The starting design is an 85-residue minibinder that rests two helices against its target, the addiction module killer protein.

Target sequence: MVVTFEKEYLRDLYEKGISPDKKHRFQPEIIKNYIRRIKTLEEADEIEDLFSINSLNYEILTGDKQGISSIRVNNQYRIEFTVTHQESEPVITVCNILELSNHYK

Starting binder: GPLEEFLEIVDGFFQPFKAFLEEAAKRGALSEAERYKKHAFKVLRKYMRRVLKDDEDRRIAREKLDELEAEAERLVAEARRRAAQ

Here is the predicted structure of the unmutated complex.
Amino acid sequence: MVVTFEKEYLRDLYEKGISPDKKHRFQPEIIKNYIRRIKTLEEADEIEDLFSINSLNYEILTGDKQGISSIRVNNQYRIEFTVTHQESEPVITVCNILELSNHYK
Amino acid sequence: GPLEEFLEIVDGFFQPFKAFLEEAAKRGALSEAERYKKHAFKVLRKYMRRVLKDDEDRRIAREKLDELEAEAERLVAEARRRAAQ
């Protein structure tokens, strides 16, 4: 699938392995897992391919974030993204990454 | 027939790609346009194999896809040169 990034730090994390933005500093293990998850999205042909990958825990969020998709990075972080695709052929699915989000507890 | 329908769809690819490339260039995100291009041609080749059954039709379609992919690569390379000055 195609991956786009809503915020520059999200693209920097994937492409550079670091974020120059002080507000978006993450531990190296989180960055490594984030990159791995983005690669998984790019390698998948369609969103349904994610359902069989248990470690991702793919879900569509509800409430204030209704319609936003989520995959797990670890026990504390998830990637939140929107999914769009063309109604007619060829179907190109775009995952637009919104946030590397800390789960609230 | 199936080949003519496929070729019309493939010709329709180029305008959305150019729009995506222009937007990516404005955001300094040409890497996203490169990945879009790579994925789009993977999708188009998979679709070709699904809808075209005749070997000659497949050969013609592959040649067309190779030509379009080469043109898409030239457009990305041109956009990079403009960004670099």
């Amino acid at each position: 699938m195609v991956v786009t990034f809503e915020k520059e730090y999200l693209r920097d994390l994937y492409e550079k392995g670091i974020s120059p933005d002080k507000k978006h500093r993450f531990q190296p293990e989180i960055i490594k897992n984030y990159i791995r998850r983005i690669k998984t999205l790019e390698e998948a042909d369609e969103i349904e391919d994610l359902f069989s990958i248990n470690s991702l825990n793919y879900e569509i969020l509800t409430g204030d974030k209704q319609g936003i998709s989520s995959i797990r990075v670890n026990n504390q972080y998830r990637i939140e993204f929107t999914v769009t695709h063309q109604e007619s052929e060829p179907v190109i699915t775009v995952c637009n990454i919104l946030e590397l989000s800390n789960h609230y507890k | 027939g199936p080949l003519e329908e496929f070729l019309e769809i493939v010709d329709g690819f180029f305008q959305p790609f150019k729009a995506f490339l222009e937007e990516a260039a404005k955001r300094g995100a040409l890497s996203e346009a490169e990945r879009y291009k790579k994925h789009a041609f993977k999708v188009l080749r998979k679709y070709m194999r699904r809808v075209l059954k005749d070997d000659e039709d497949r050969r013609i379609a592959r040649e067309k896809l190779d030509e379009l992919e080469a043109e898409a690569e030239r457009l990305v390379a041109e956009a990079r040169r403009r960004a670099a000055q």

The binder's second helix makes most of the contacts. Its Tyr36 and His39 lie against target Val2, while its Glu32 pairs with target Arg11, its Arg35 with target Glu15 and Glu42, and its Lys42 and Lys46 with target Asp45. From the first helix, Phe20 reaches target Thr4.

Each step makes substitutions in the working design, the best binder so far. All structures and changes in binding are computed, and none has been confirmed by measurement.

## Step 1: Positions 39, 43 and 47

Would you expect histidine 39 to glycine, valine 43 to phenylalanine and tyrosine 47 to asparagine to destabilise the complex? Yes, it is predicted to be greatly destabilised. No reliable arrangement emerges. Losing the rings that touch target Met1, Val2 and Glu89 may matter, but no single substitution can be blamed.

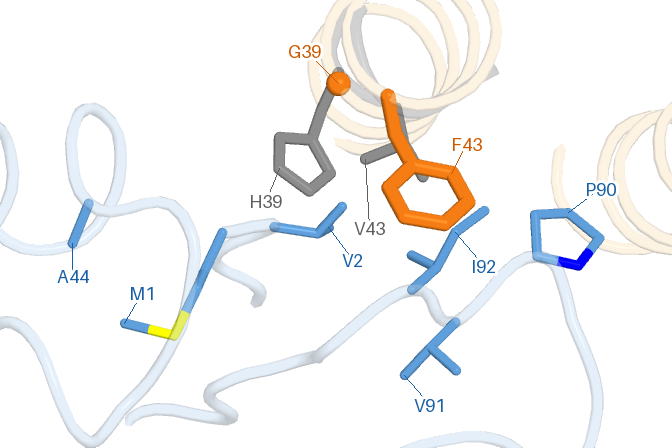
Histidine 39 to glycine and valine 43 to phenylalanine, overlaid on the earlier pose near target Val2 and Pro90, with old side chains gray, new ones orange and target residues blue. Dashes in these pictures mark polar contacts in a single prediction; the text counts only contacts that most of the models share.

## Step 2: Position 39

Stronger, weaker or unchanged: where does histidine 39 to phenylalanine belong? Weaker, by prediction. The new ring still touches target Met1 and Val2 and adds Ile92, so the contacts don't explain the loss.

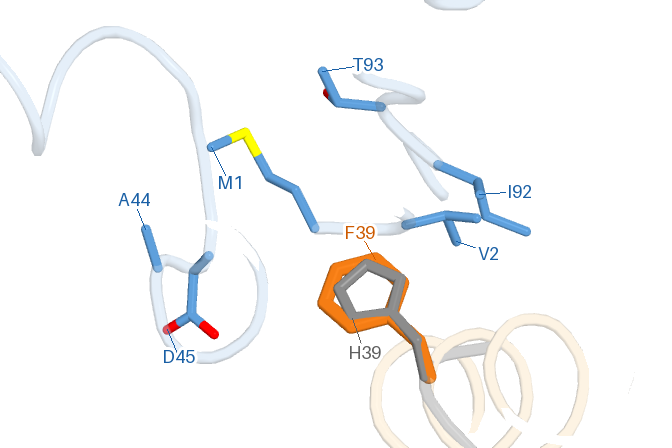
Histidine 39 to phenylalanine, near target Met1, Val2 and Ile92.

## Step 3: Position 20

Does phenylalanine 20 to asparagine compromise binding? Yes, predicted binding suffers badly. Contact with target Thr4 disappears, and binder Ala29 leaves target Arg11. A small polar side chain probably cannot replace the ring's broad packing surface.

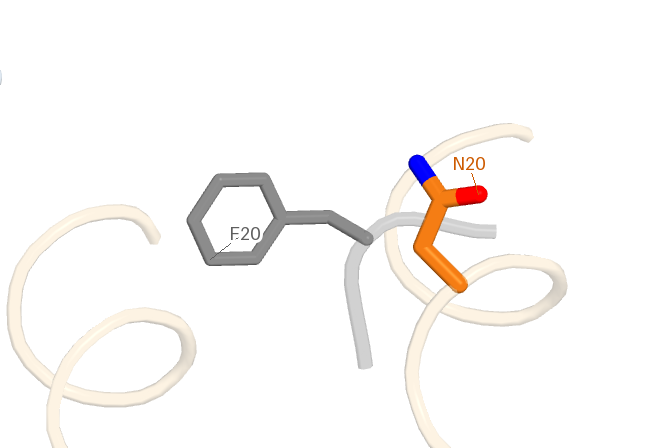
Phenylalanine 20 to asparagine, with the old binder overlaid on the new pose.

## Step 4: Position 36

Is tyrosine 36 to isoleucine favourable or unfavourable for binding? Strongly unfavourable, as modelled. Isoleucine keeps target Val2 but loses Ile92, and other binder residues let go of target Thr4 and Glu15. Tyrosine's longer reach may help seat both helices.

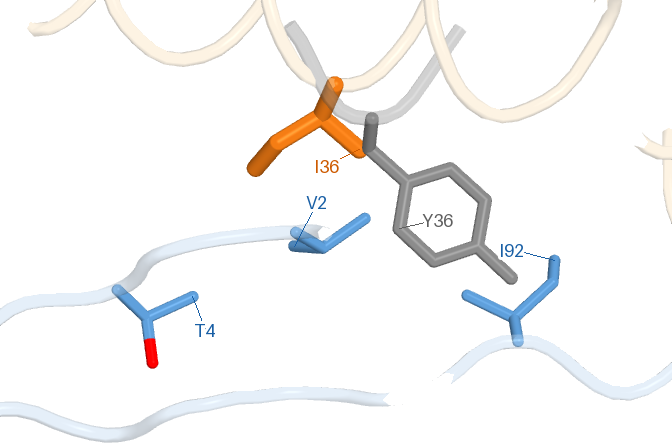
Tyrosine 36 to isoleucine, near target Val2, Thr4 and Ile92.

## Step 5: Position 16

Does proline 16 to lysine give tighter binding than the working design? Yes, it is predicted to. Proline has no lasting target contact, whereas lysine hydrogen-bonds to target Gln86. Binder Phe13 also meets that glutamine, though binder Leu44 leaves target Pro90. A flexible hydrogen-bond donor seems to suit this polar loop, and removing proline may steady the helix. Lys16 is carried forward.

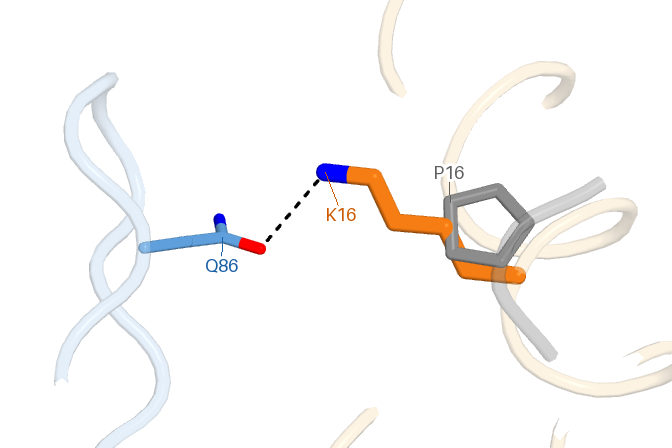
Proline 16 to lysine, near target Gln86.

## Step 6: Position 43

Up, down or flat: how does valine 43 to methionine affect binding? The prediction is flat. Methionine keeps target Pro90 and extends to Asp45 and Ile92, but binder Phe13 and Lys16 lose target Gln86. The gains and losses may cancel, and Val43 stays.

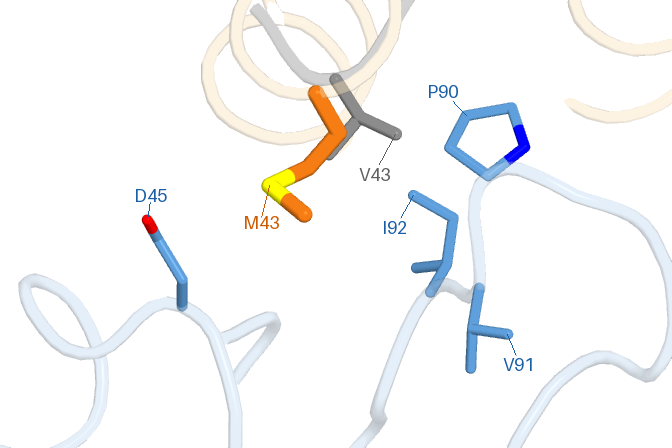
Valine 43 to methionine, near target Asp45, Pro90 and Ile92.

## Step 7: Positions 13, 32 and 42

Would you expect phenylalanine 13 to valine, glutamate 32 to leucine and lysine 42 to methionine to destabilise the complex? Yes, severely, according to the prediction. The binder finds no convincing placement. Together, the substitutions shrink a packing side chain and remove the charges paired with target Arg11 and Asp45, any of which could contribute.

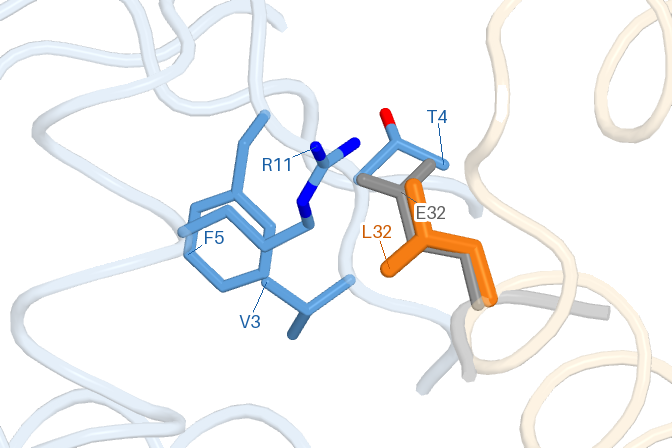
Glutamate 32 to leucine, near target Thr4, Phe5 and Arg11.

## Step 8: Positions 13, 39 and 42

Do phenylalanine 13 to glutamate, histidine 39 to tyrosine and lysine 42 to asparagine make a stronger, weaker or unchanged binder? A weaker one, as computed. Glu13 hydrogen-bonds to target Gln86, and Tyr39 to the target backbone at Asp45 and Thr93. These gains apparently cannot offset losing Phe13's packing against target Pro90 and Ile92 along with Lys42's salt bridge.

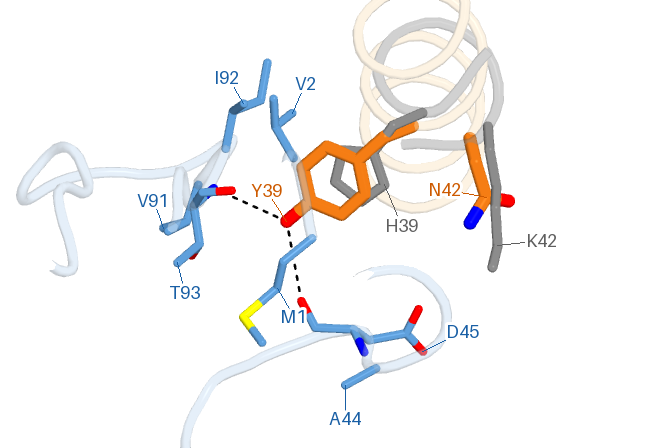
Histidine 39 to tyrosine and lysine 42 to asparagine, near target Asp45 and Thr93.

## Step 9: Position 13

Does phenylalanine 13 to methionine compromise binding? No, predicted binding is intact. Methionine gives up target Gln86 but still covers Pro90 and Ile92, suggesting that this nonpolar pair matters more. With no clear gain, Phe13 stays.

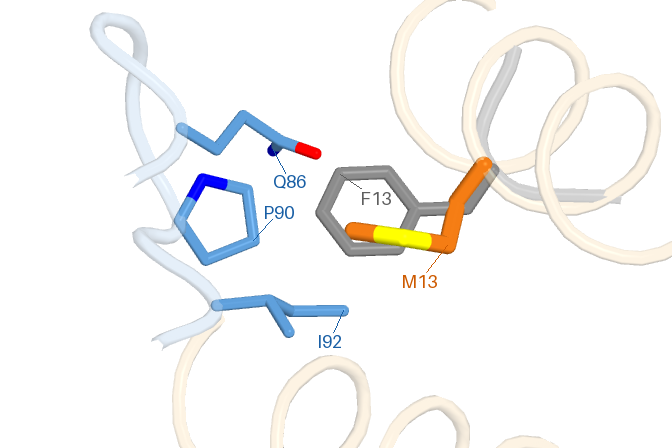
Phenylalanine 13 to methionine, near target Gln86, Pro90 and Ile92.

## Step 10: Position 28

Is glycine 28 to glutamate favourable or unfavourable? Neither; it looks neutral in the model. This binder loop position only grazes target Arg11 with either residue, and the new charge forms no salt bridge. Gly28 stays.

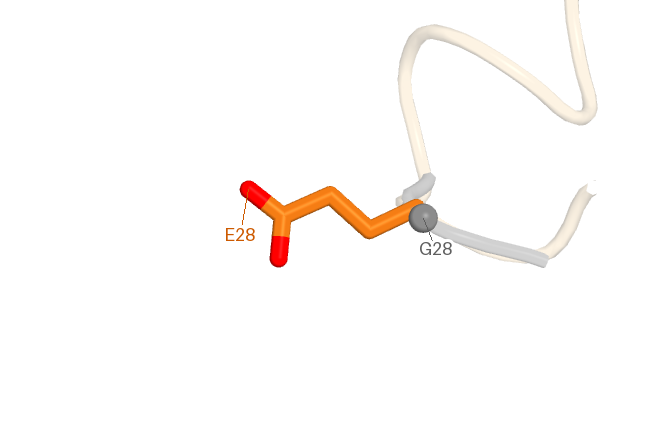
Glycine 28 to glutamate, with no target residue close enough to draw.

## Step 11: Position 13

Does phenylalanine 13 to histidine give tighter binding than the working design? Yes, tighter binding is predicted. Histidine keeps a ring against target Pro90 and Ile92, trades Gln86 for Ser88, and hydrogen-bonds to Pro90's backbone. Meanwhile, binder Lys16 switches to target Ser88, binder Tyr36 bonds to target Gln86, and binder Leu44 regains target Pro90. A ring that both packs and hydrogen-bonds seems well matched to this loop. His13 is carried forward.

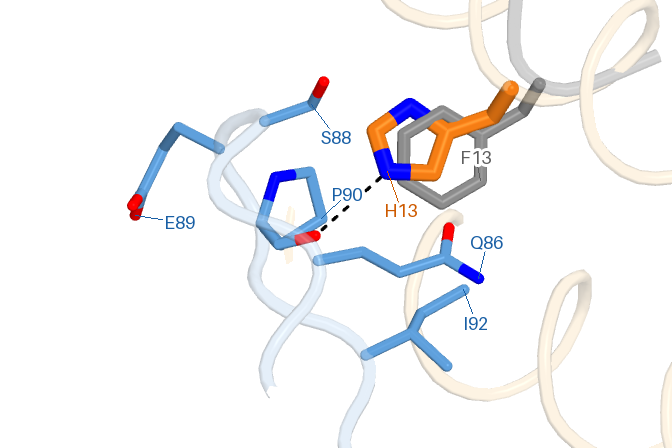
Phenylalanine 13 to histidine, near target Ser88, Pro90 and Ile92.

## Step 12: Position 32

Does glutamate 32 to glutamine send binding up or down, or leave it flat? Predicted binding goes down. Glutamine keeps the hydrogen bond to target Phe5's backbone but loses packing on that residue and the salt bridge with target Arg11. The two side chains are similar in shape, so the charge probably matters.

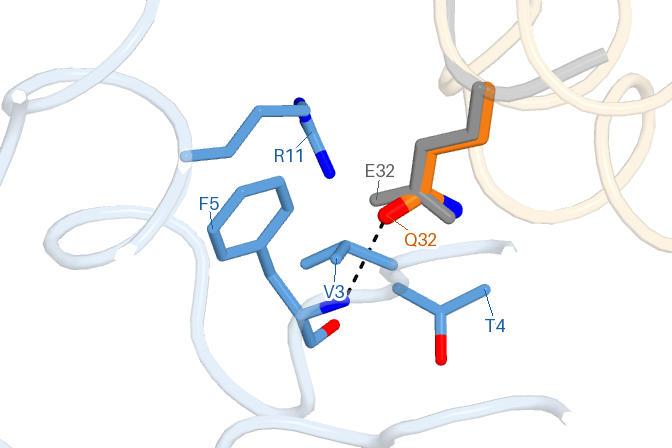
Glutamate 32 to glutamine, near target Phe5 and Arg11.

## Step 13: Position 18

Would you expect lysine 18 to glutamate to destabilise the complex? No, predicted stability stays about the same. Neither residue holds a contact with the target, which may explain why reversing the charge is tolerated. Lys18 stays.

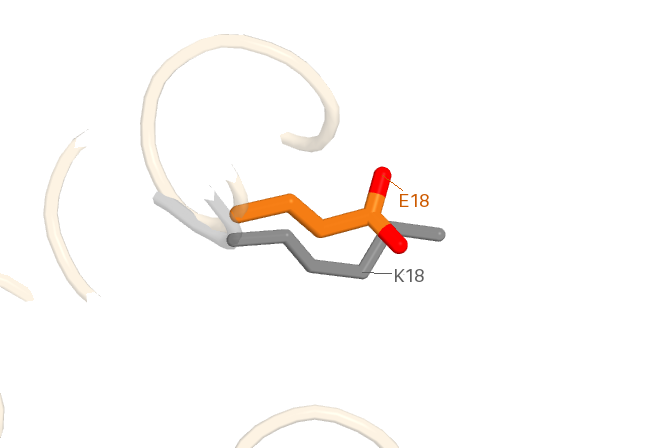
Lysine 18 to glutamate, with no target residue close enough to draw.

## Step 14: Positions 5, 37 and 43

Stronger, weaker or unchanged: how would you sort glutamate 5 to arginine, lysine 37 to alanine and valine 43 to methionine together? Stronger, by prediction. Only Met43 touches the target, adding Asp45 and Ile92 to valine's contact with Pro90. Binder His13 gains a hydrogen bond to target Glu89's backbone, while binder Lys16 loses target Ser88.

Methionine alone is neutral in step 6, before His13 arrives, so the gain could depend on that new setting or on the other two substitutions. All three are carried forward.

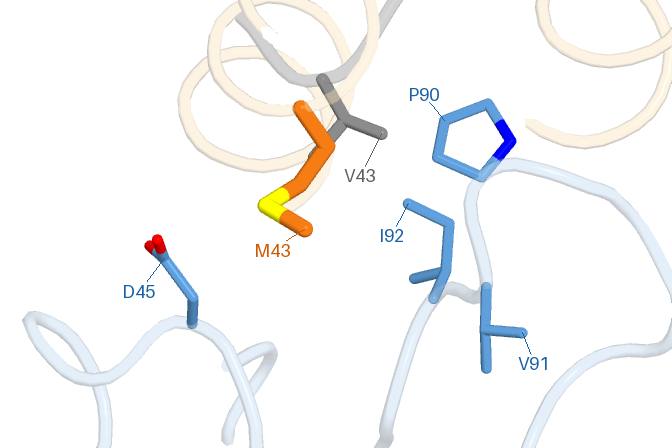
Valine 43 to methionine, near target Asp45, Pro90 and Ile92.

## Step 15: Positions 31, 46 and 47

Do serine 31 to asparagine, lysine 46 to asparagine and tyrosine 47 to isoleucine compromise binding? Yes, modelled binding is far weaker. Asn31 preserves the hydrogen bond to target Glu15, but Asn46 loses the salt bridge with target Asp45, and Ile47 no longer reaches target Glu89. Those losses are plausible causes, though neither is tested alone.

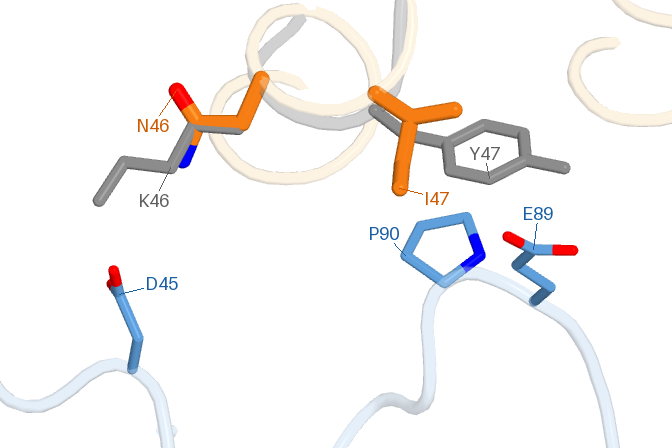
Lysine 46 to asparagine and tyrosine 47 to isoleucine, near target Asp45, Glu89 and Pro90.

## Step 16: Position 29

Is alanine 29 to glutamine favourable or unfavourable for binding? Unfavourable, as computed. Alanine only brushes target Arg11, while glutamine hydrogen-bonds to it. However, binder Glu32 loses its salt bridge to that arginine and its packing against target Phe5, so the new contact seems to displace better ones.

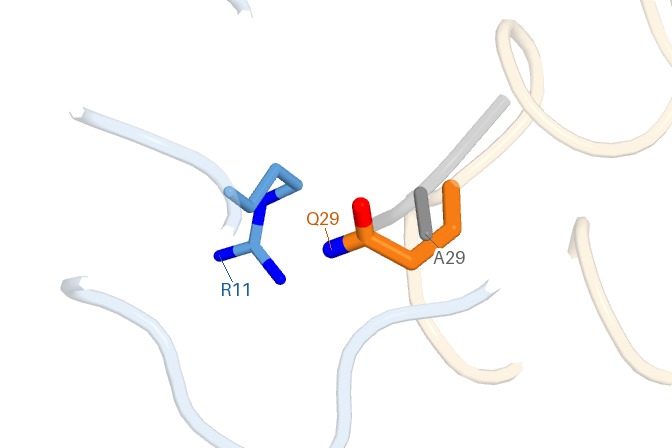
Alanine 29 to glutamine, near target Arg11.

## Step 17: Position 31

Does serine 31 to arginine give tighter binding than the working design? No, predicted binding is essentially unchanged. Serine hydrogen-bonds to target Glu15; arginine lies against the same residue and bonds to its backbone, apparently an even trade. Ser31 stays.

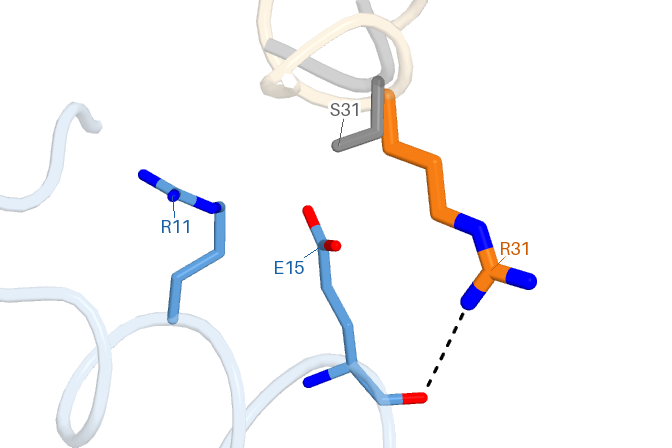
Serine 31 to arginine, near target Arg11 and Glu15.

## Step 18: Positions 32, 40 and 47

Up, down or flat: what do glutamate 32 to lysine, alanine 40 to glycine and tyrosine 47 to tryptophan do to binding? The prediction is sharply down, with no dependable bound structure. Lysine may repel target Arg11, glycine may loosen the helix, and tryptophan may crowd target Glu89 and Pro90, but their effects cannot be separated.

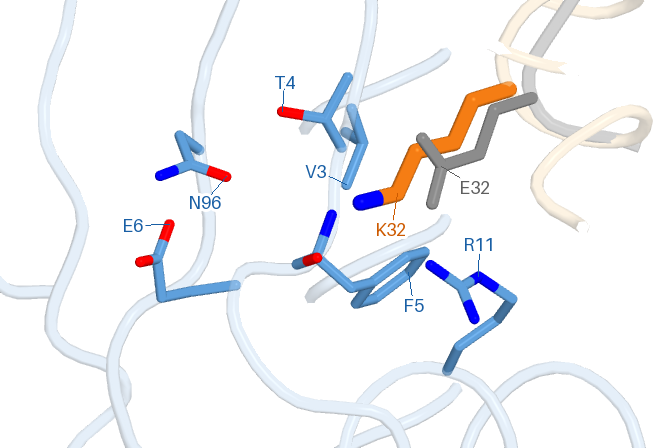
Glutamate 32 to lysine, overlaid on the earlier pose near target Phe5 and Arg11.

## Step 19: Position 16

Would you expect lysine 16 to asparagine to destabilise the complex? No, stability is expected to stay about the same. A hydrogen bond to target Gln86 replaces one to target Glu87's backbone, suggesting that a polar side chain is enough here, even without a charge. Lys16 stays.

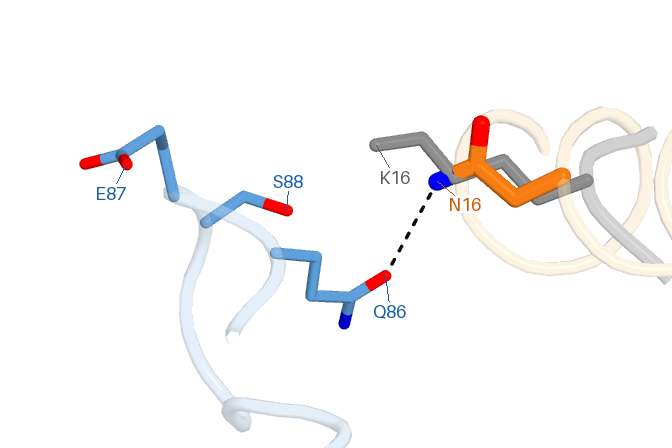
Lysine 16 to asparagine, near target Gln86, Glu87 and Ser88.

## What the predictions favour

The best design comes from step 14 and carries Arg5, His13, Lys16, Ala37 and Met43. It is predicted to bind far better than the start, with a confidently modelled interface.

Its sequence: GPLERFLEIVDGHFQKFKAFLEEAAKRGALSEAERYAKHAFKMLRKYMRRVLKDDEDRRIAREKLDELEAEAERLVAEARRRAAQ

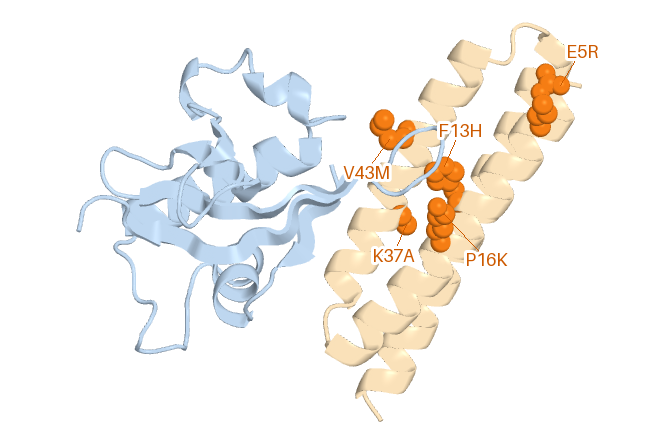
The final complex, with the target pale blue, the binder pale orange and the substituted side chains as orange spheres.

Along the target's loop from Gln86 to Ile92, the predictions favour packing combined with hydrogen bonds: histidine at binder position 13, a polar donor at 16 and, in the combination tested, methionine at 43. Against target Val2 and Thr4, they favour the binder's rings Phe20, Tyr36 and His39.

They also favour matched charges, most clearly binder Glu32 opposite target Arg11. The best design keeps Arg35 opposite target Glu15 and Glu42, Lys42 and Lys46 around target Asp45, and Tyr47 on target Glu89 and Pro90, though none of these is tested alone. Binder positions 18, 28 and 31 tolerate the single substitutions tried.

The changes to avoid are trading the rings at 20 and 36 for smaller side chains, putting phenylalanine at 39, removing the negative charge at 32, and adding a neighbour that competes with it for target Arg11.